The target is a bacterial YdcF family protein.

Target sequence: MIESATYINKLAKFCGKKELEELSQDNLKQHFNLEQVDILVLFGGSILQGGDYLAEAIQNKIAKNYIIVGGYGHTSVSLFEQMEKEIPGITKNISSEAELFAKYLKEKYQLTPDFLEVESTNCGNNITNLLALIAENNLEMNSLLIMQDATMQLRMDATLRKYLLKEIPIINFPTYEVEVLVQNNELVYDSLIPGMWEMERYVSLLMGEIPRLMDNLVGYGPKGKDFIAHVDIPDDVIKAYKALQEIFPASTREANPEFASKQKITYYHRIPKY

Starting minibinder sequence: MEDLSISELVKLIRRLEIAYEKSKSGKIKDILQSQIDEAESILLRKIIEKMNGNGGGKNSDFKP

Structure prediction before any mutation:
């Protein structure tokens, strides 16, 4: 049980790539020598805490333009339910995750983002639709900060980098950070996050990322499906993944689409082609 | 598809993806996937052309 928590946290640290401690101009200047990024993006998902981080970013003026990306899909129900609990009535006449986050921002913080992208439904089209919005509005993109569910933060970074020939600063700031602990012979989170994944689901999501990130014939890297840029996976992360496959055989079946249970493909489960 | 704007292509791809999800035929899914692939290729080329033409843009080396 303690070994399981260690392996889960190893995967979580890798997948939930985080490159900034505070959403502040001082922290941005100290670590990246920037006063602001050109574009800050919140990608939609089921964890509403991203809206609170977006508000913090706007209040601290760390970007020139703030964009929310996300349409509506199967996983949107969870976000809409959690948002309705937090602010009764907020979901009325709302048809996308981006619009819902924008309304959350307005209701709770009296803030407004600069742009919304409302058509995207998966990791690949999140990135291509974002780039389309940037192009259509003639926005400068010499630096980016991206905020996504921690389980897929690294893969969003790798997806974005597939389209860039020239290195620009892309700063990763996942919408939450948790540590898994053992209490009373059970896996628990170290903090309470409204709408957080059930533990089994969280483990399944993390384990699903590793085969996608592997640059081999079946993975998403250039040697396989070519959906993302190459990602180097450290040996200790591979070891943790393999150990978890032995501990959680059901999660292994869910992580492999060929052997997945009868569950329908979710918003996070659908793999972008480009 | 070449006549469509960037925003029109985004919407077209969305409609094609919805049709793909609703289809129960593997053959129809293959056809829809081929159309999605073509539309995405055109979309990316148009994005690159627009970004390279912005003058102030810093992604002049953006590649399809």
């Amino acid at each position: 049980m303690i070994e399981s928590a260690t392996y889960i946290n190893k995967l979580a640290k890798f997948c939930g790539k985080k490159e900034l401690e505070e959403l502040s101009q001082d922290n941005l200047k100290q670590h990246f020598n920037l006063e602001q990024v050109d574009i800050l993006v919140l990608f939609g998902g089921s964890i509403l805490q991203g809206g609170d981080y977006l508000a913090e970013a706007i209040q601290n003026k760390i970007a020139k333009n703030y964009i929310i990306v996300g349409g509506y899909g199967h996983t949107s129900v969870s976000l809409f339910e959690q948002m309705e609990k937090e602010i009764p009535g907020i979901t009325k006449n709302i048809s996308s995750e981006a619009e819902l986050f924008a309304k959350y921002l307005k209701e709770k913080y009296q803030l407004t983002p600069d742009f919304l992208e409302v058509e995207s439904t998966n990791c690949g089209n999140n990135i291509t639709n974002l780039l389309a919005l940037i192009a259509e509005n003639n926005l400068e993109m010499n630096s980016l900060l991206i905020m996504q569910d921690a389980t897929m933060q690294l893969r969003m970074d790798a997806t974005l980098r597939k389209y860039l020939l020239k290195e620009i600063p892309i700063i990763n700031f996942p919408t939450y950070e948790v540590e898994v602990l053992v209490q009373n012979n059970e896996l628990v989170y170290d903090s309470l996050i409204p709408g957080m994944w059930e533990m089994e689901r969280y483990v399944s999501l993390l384990m699903g990322e590793i085969p996608r990130l592997m640059d081999n014939l079946v993975g998403y890297g250039p040697k396989g499906k070519d959906f993302i840029a190459h990602v180097d996976i450290p040996d200790d992360v591979i070891k943790a993944y393999k150990a978890l496959q032995e501990i959680f055989p059901a999660s292994t079946r869910e992580a492999n689409p060929e052997f997945a249970s009868k569950q329908k493909i979710t918003y996070y489960h659908r793999i972008p082609k480009y | 598809m070449e006549d469509l704007s960037i925003s029109e292509l985004v919407k077209l791809i969305r409609r094609l993806e919805i049709a793909y999800e609703k289809s129960k035929s593997g053959k129809i899914k293959d056809i829809l996937q081929s159309q999605i692939d073509e539309a995405e290729s055109i979309l990316l080329r148009k994005i690159i052309e627009k970004m390279n033409g912005n003058g102030g843009g810093k992604n002049s080396d953006f590649k399809p």

All structures here are computed, and each outcome is a prediction from the modelled interface, not a measurement.

## Step 1: Asp61 to Ser

Asp61, in the binder's C-terminal loop, grazes target Leu165. Mutating it to Ser probably makes no difference to predicted binding. The binder settles into a shifted position, with Ser61 making no lasting contact. This residue seems to contribute little in this arrangement, and the starting design remains the reference.

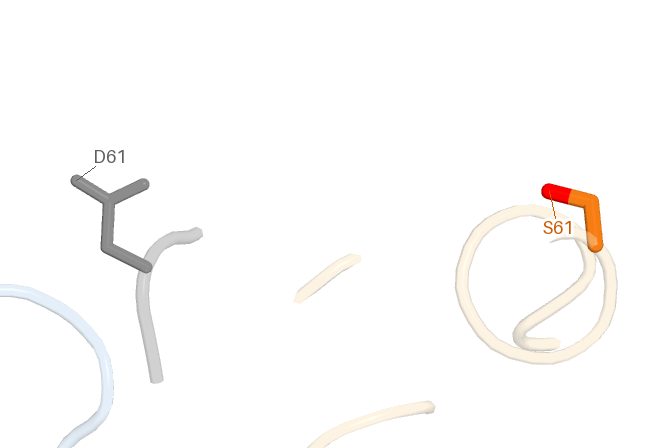
Asp61 to Ser, with the old binder overlaid on the new pose, the old side chain gray and the new one orange; target residues, blue in other close-ups, are too distant to draw. In every panel, a dashed line is a polar contact in that particular model; the text follows the consensus of the predictions, so the two can differ.

## Step 2: Glu40 to Lys, Asn54 to Tyr

On the binder, Glu40 of helix 2 has no consistent partner, and loop residue Asn54 brushes target Asn138. Carrying both mutations, the binder is expected to attach less firmly. It cannot be placed reliably on the target, so contacts explain nothing and neither mutation can be singled out. Both are dropped.

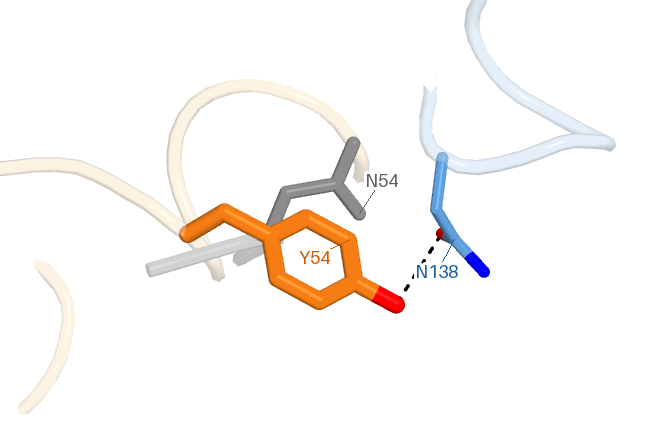
Asn54 to Tyr, beside target Asn138.

## Step 3: Ile6 to Met

Ile6, in binder helix 1, rests against target Ala132 and Glu136. Once Met replaces it, the binder is predicted to bind far more tightly. Met6 keeps those partners and adds target Ala135. Nearby, binder Ser7 gains backbone and side-chain hydrogen bonds to target Glu136, and binder Val10 reaches target Asn129. The flexible, unbranched Met may let helix 1 seat better against the target helix. This variant becomes the reference.

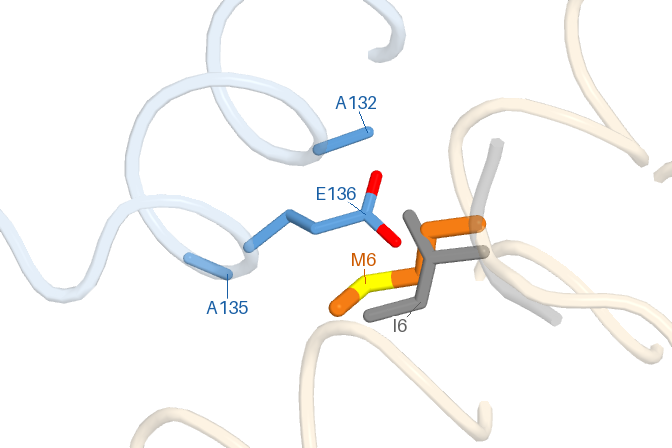
Ile6 to Met, with target Ala132, Ala135 and Glu136.

## Step 4: Val10 to Ser, Ile47 to Trp

Val10 in binder helix 1 contacts target Glu119 and Asn129, while Ile47 in helix 2 lies on target Leu131 and Ala132. For this pair, the prediction is much looser binding. The binder docks differently, with Ser10 against target Asn122 and Trp47 against target Thr128, Leu131 and Ala132. Lost nonpolar packing at 10, excess bulk at 47, or both could be responsible. Neither is kept.

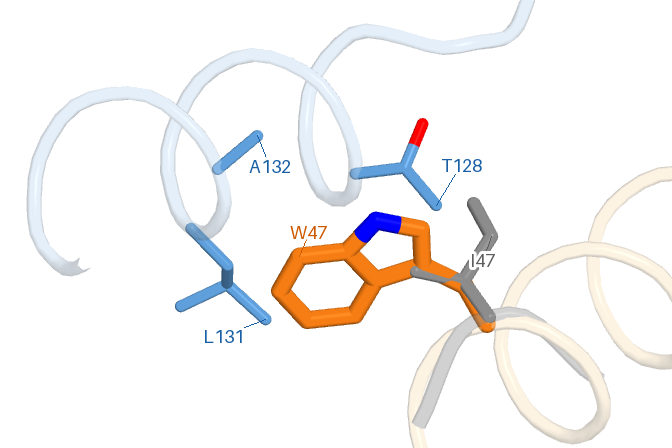
Ile47 to Trp, with target Thr128, Leu131 and Ala132 and the old binder overlaid on the new pose.

## Step 5: Arg14 to Ile

Arg14, in binder helix 1, lies along target loop residues Glu119 and Thr121. In the model, the Ile variant looks like a far worse binder than the reference. Ile14 only skims these residues and target Asn125. Binder Glu17 gains a hydrogen bond to that Asn125, but Met6 leaves target Ala132 and Ser7 loses a hydrogen bond to target Glu136. A shorter, nonpolar side chain probably suits this polar patch poorly. Arg14 stays.

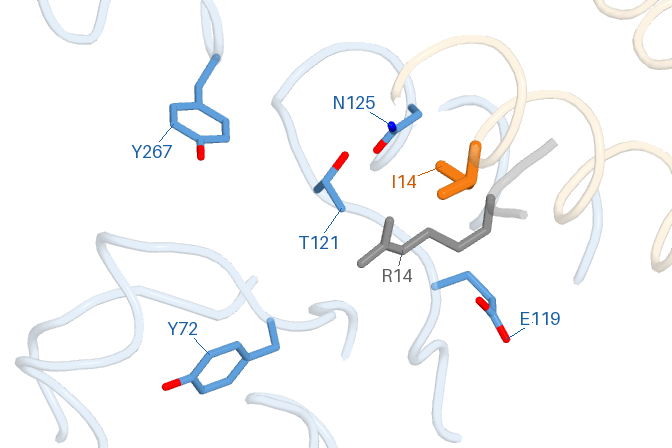
Arg14 to Ile, among target Tyr72, Glu119, Thr121, Asn125 and Tyr267.

## Step 6: Ser60 to Ala

Binder loop residue Ser60 makes faint contact with target Leu165. Mutating it to Ala probably leaves computed binding unchanged. The binder moves somewhat, and Ala60 brushes target Met141 instead. The hydroxyl appears dispensable, and the reference stands.

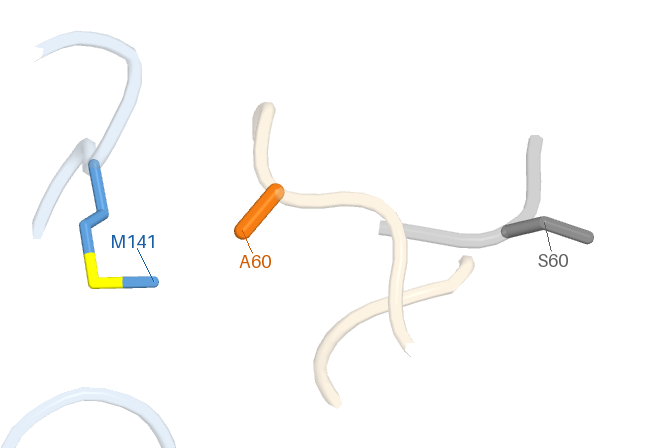
Ser60 to Ala near target Met141, with the old binder overlaid on the new pose.

## Step 7: Glu17 to Ile

Glu17, in binder helix 1, lies against target Arg270 and forms a salt bridge with it. Carrying Ile here, the binder is predicted to attach less firmly. Ile17 still contacts Arg270 but cannot pair with its charge, which is the likely cost. Binder Ser7 also loses a hydrogen bond to target Glu136, and a new salt bridge from binder Arg14 to target Glu119 does not compensate. Glu17 is retained.

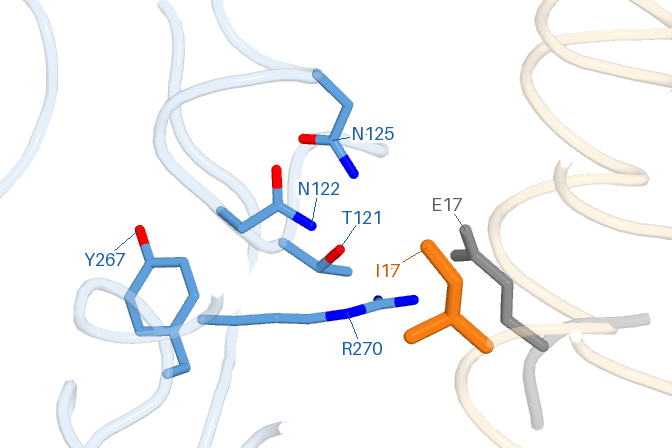
Glu17 to Ile, with target Thr121, Asn122, Asn125, Tyr267 and Arg270.

## Step 8: Ser7 to Arg, Glu40 to Asn

Binder Ser7 hydrogen-bonds to target Glu136 through its backbone and side chain, and binder Glu40 just reaches target Lys273. With both mutations in place, modelled binding is looser. The binder is displaced, Arg7 only grazes Glu136, and Asn40 meets target Ile271. Binder Glu17 gains hydrogen bonds to target Thr121 and Asn125, while binder Lys50 loses its bond to target Asn138. Losing the Ser7 bonds is a plausible cause, though it is not isolated. Both mutations are dropped.

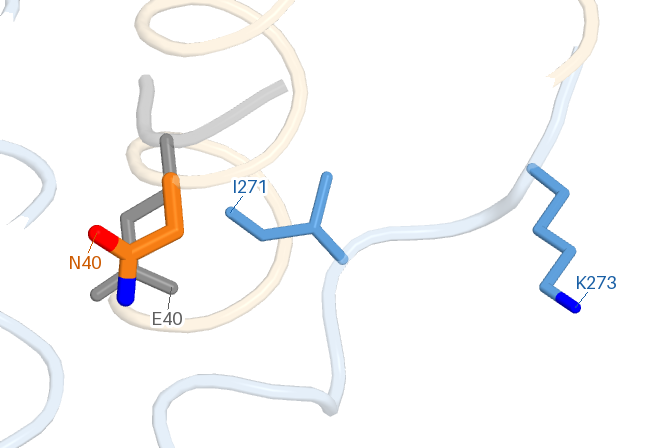
Glu40 to Asn, beside target Ile271 and Lys273.

## Step 9: Glu17 to Tyr

Binder Glu17 pairs with target Arg270 in the reference. As for Tyr at this position, the prediction is a looser hold on the target. The binder shifts, and the ring only skims target Thr121, Asn122 and Asn125. As with Ile17, binder Arg14 gains a salt bridge to target Glu119 and Ser7 loses a bond to target Glu136. Both uncharged replacements fall short, suggesting that the negative charge matters. Glu17 stays.

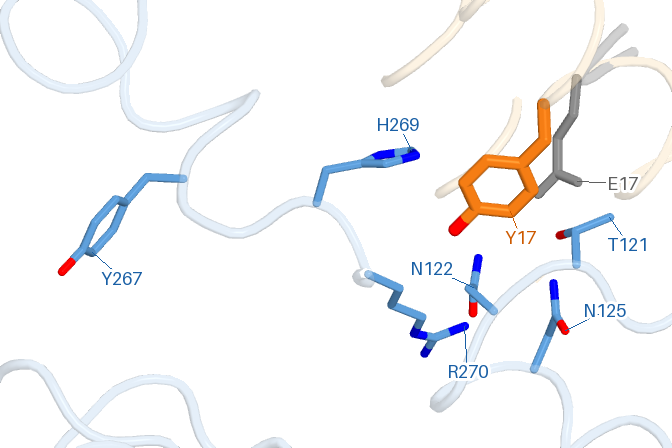
Glu17 to Tyr, among target residues including Thr121, Asn122, Asn125 and Arg270.

## Step 10: Lys63 to Ile

Lys63, near the end of the binder loop, leans on target Leu165. In the model, the Ile variant looks like neither a better nor a worse binder than the reference. Ile63 hardly reaches Leu165, while binder Glu40 and Leu44 pick up target Ile271 and Thr128, respectively. These changes may cancel out. Lys63 is kept.

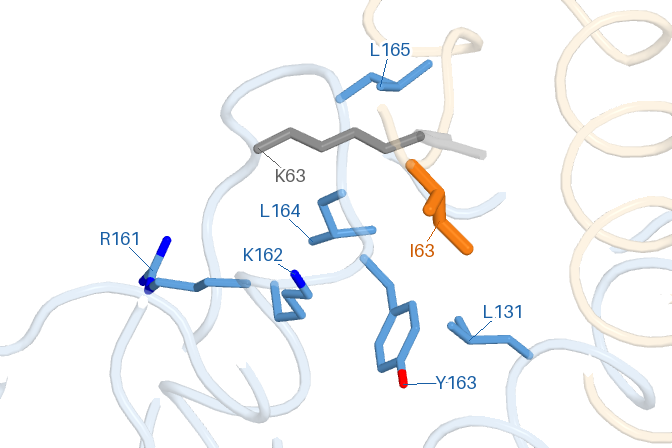
Lys63 to Ile, with target Leu131 and Arg161 through Leu165.

## Step 11: Ser60 to Leu

Binder Ser60 has only its light contact with target Leu165. Mutating it to Leu probably has no effect on predicted binding. The binder repositions, Leu60 lies against target Tyr163 and Leu164, and the backbone of binder Asn59 hydrogen-bonds to that of target Leu165. Why these added contacts bring no benefit is unclear. The reference is unchanged.

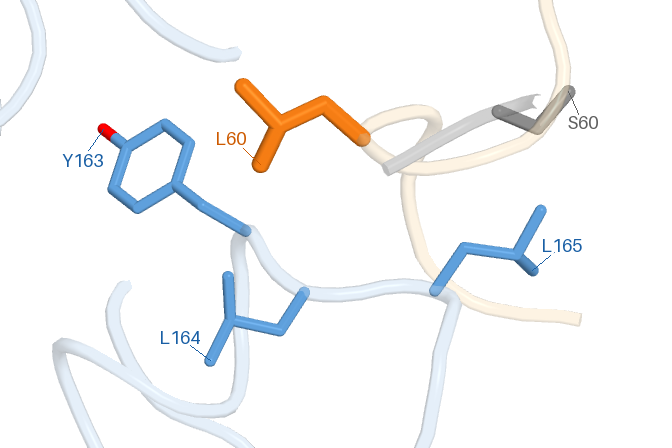
Ser60 to Leu, with target Tyr163, Leu164 and Leu165 and the old binder overlaid on the new pose.

## Step 12: Arg14 to Leu

Binder Arg14 spans target Glu119 and Thr121. Carrying Leu instead, the binder is expected to attach much less firmly. Leu14 keeps Glu119 but no longer rests on Thr121, and a new backbone hydrogen bond from binder Met6 to target Glu136 is not enough to compensate. Together with the Ile result, this suggests that the site needs arginine's reach, its positive charge, or both. Arg14 stays.

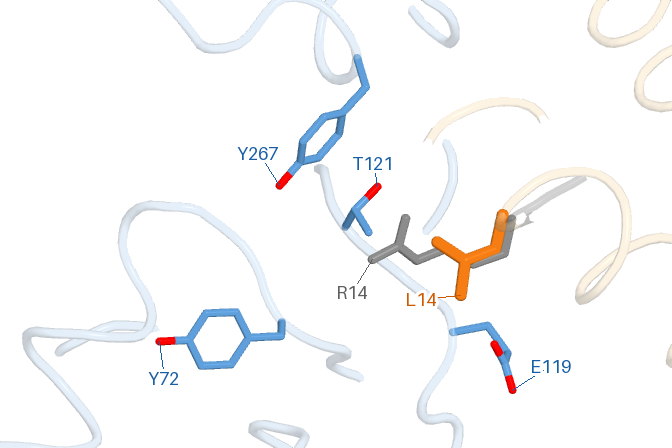
Arg14 to Leu, with target Tyr72, Glu119, Thr121 and Tyr267.

## Step 13: Glu21 to Asp

Glu21, in binder helix 1, makes no persistent contact with the target. Once Asp takes its place, the binder is predicted to bind as before. Asp21 also finds no partner, so shortening this acid presumably matters little. The mutation is not carried forward.

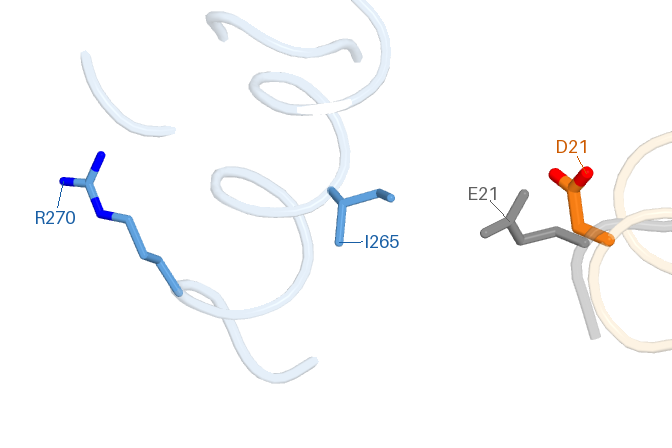
Glu21 to Asp, with target Ile265 and Arg270.

## Step 14: Ser60 to Ala, Phe62 to Leu

In the binder loop, Ser60 brushes target Leu165, and Phe62 nestles among target Leu131, Met141, Tyr163 and Leu164. For this pair, the prediction is tighter binding.

Leu62 retains only target Tyr163. Ala60 now contacts target Ile168, and its backbone hydrogen-bonds to target Asn142 and the Met141 backbone. The binder's Lys58 backbone also bonds to Asn142, while binder Asn59 and Glu40 meet target Glu140 and Ile271, respectively. Ala60 alone is neutral in step 6, so Leu62 seems to matter, by itself or with Ala60, perhaps by freeing the loop to lie along the target backbone. Both mutations enter the reference.

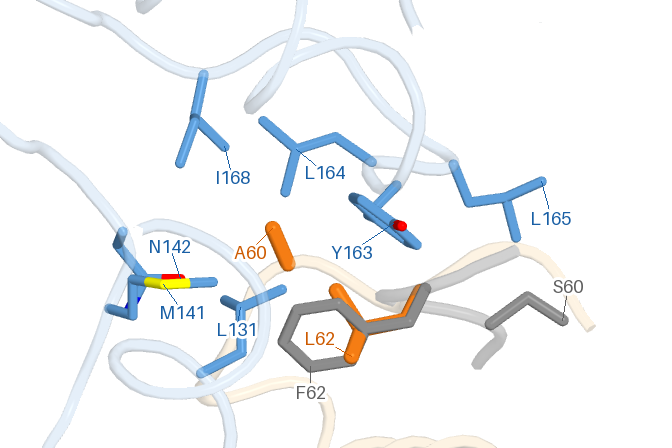
Phe62 to Leu and Ser60 to Ala, among target residues including Met141, Asn142, Tyr163 and Ile168.

## Step 15: Asp61 to Val

Binder Asp61 now rests on target Leu165, and their backbones are hydrogen-bonded. In the model, the Val variant looks like a better binder than the reference. Val61 extends the backbone pairing to target Lys166, although the contacts just gained by binder Glu40, Lys58 and Asn59 disappear. Beta-branched Val favors an extended backbone, which may support this pairing. Ser, neutral in step 1, lacks that strong preference and is tested with this position hardly engaged. Val61 joins the reference.

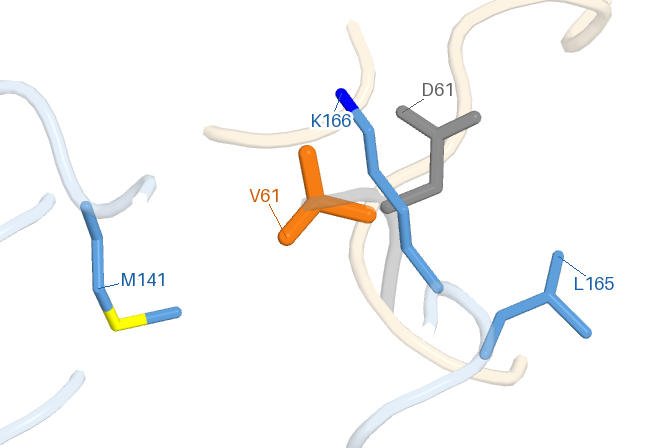
Asp61 to Val, with target Met141, Leu165 and Lys166.

## Step 16: Leu62 to Phe

Binder Leu62 sits against target Tyr163. Restoring Phe probably impairs binding, according to the prediction. Yet the ring again reaches target Leu131, Met141 and Leu164 as well as Tyr163. Binder Glu17 also gains a salt bridge to target Lys273, Val61 meets target Ile168, and Lys63 hydrogen-bonds to the target's Arg161 backbone. The contacts do not explain the loss, though the rigid ring might strain the loop. Leu62 stays.

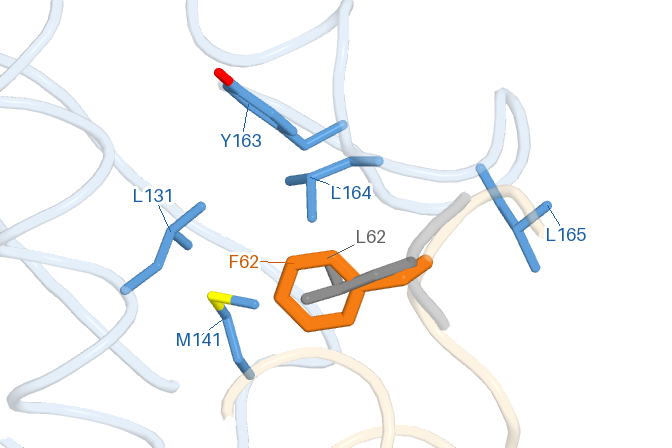
Leu62 to Phe, with target Leu131, Met141, Tyr163, Leu164 and Leu165.

## Step 17: Leu62 to Met

The starting point is again binder Leu62 on target Tyr163. Carrying Met, the binder is expected to attach about as firmly. Met62 lightly touches target Leu131, Tyr163, Leu164 and Leu165, while binder Val61 and Lys63 gain the same contacts as with Phe. This position seems to accommodate aliphatic chains better than an aromatic ring. The reference keeps Leu62.

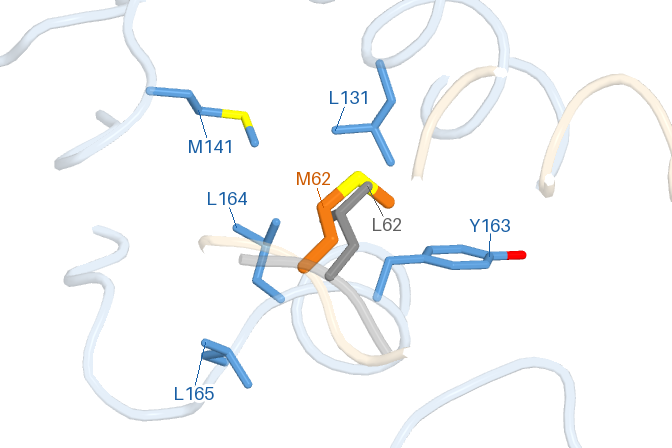
Leu62 to Met, with target Leu131, Met141, Tyr163, Leu164 and Leu165.

## Step 18: Lys11 to Asn, Lys63 to Met

Lys11, in binder helix 1, contacts target Glu119. Binder Lys63 lies along target Tyr163, Leu164 and Leu165 and pairs with the Tyr163 backbone. Once both mutations are made, predicted binding is far looser.

Asn11 hydrogen-bonds to Glu119, but Met63 only grazes target Lys162 and Tyr163. Binder Val61 loses its backbone bond to target Leu165, while binder Met51 gains target Leu131. The cause could be lost charge beside Glu119, a loosened loop, or both. Neither mutation is kept.

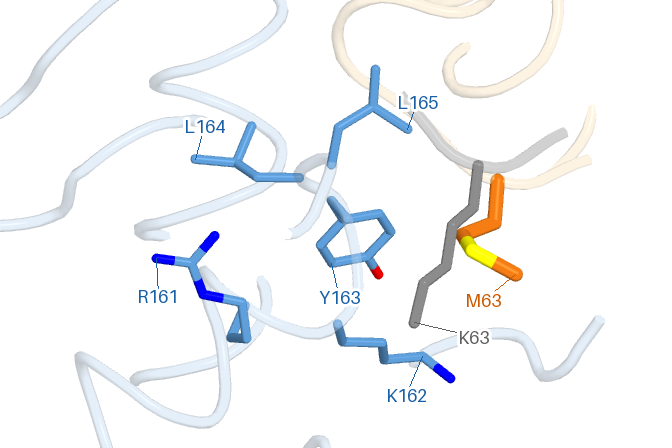
Lys63 to Met, alongside target Arg161 through Leu165.

## The resulting design

The best design overall carries Ile6 to Met, Ser60 to Ala, Asp61 to Val and Phe62 to Leu. It is predicted to bind far better than the start, and its interface is modelled with confidence.

Final sequence: MEDLSMSELVKLIRRLEIAYEKSKSGKIKDILQSQIDEAESILLRKIIEKMNGNGGGKNAVLKP

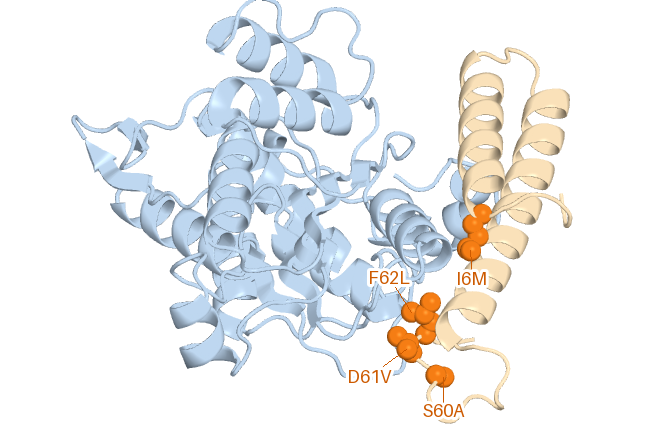
The whole final complex, with the target pale blue, the binder pale orange and side chains that differ from the start as orange spheres.

## What this target wants

On binder helix 1, the predictions favor flexible Met6 against target Ala132, Ala135 and Glu136, with small, polar Ser7 hydrogen-bonding to Glu136. They favor long, positive Arg14, which lies over target Glu119 and Thr121 and in the final design bonds to the target's Tyr72 backbone. Acidic Glu17 is also preferred, although its salt bridge to target Arg270 is not seen in every model.

On binder helix 2, nonpolar Leu44, Ile47 and Met51 cover target Tyr163, the helical face from Leu131 to Ala135, and Met141, though none is tested alone. In the binder loop, the predictions favor backbone pairing with target Tyr163, Leu165 and Lys166, supported by Val61 and an aliphatic Leu or Met at 62. Binder positions 21 and 60 tolerate the mutations tried.

The predictions disfavor Ile or Leu at binder position 14, Ile or Tyr at 17, and Phe at 62 despite its wider contacts. They also disfavor Ser10 with Trp47, Asn11 with Met63, Arg7 with Asn40, and Lys40 with Tyr54, each judged only as a pair.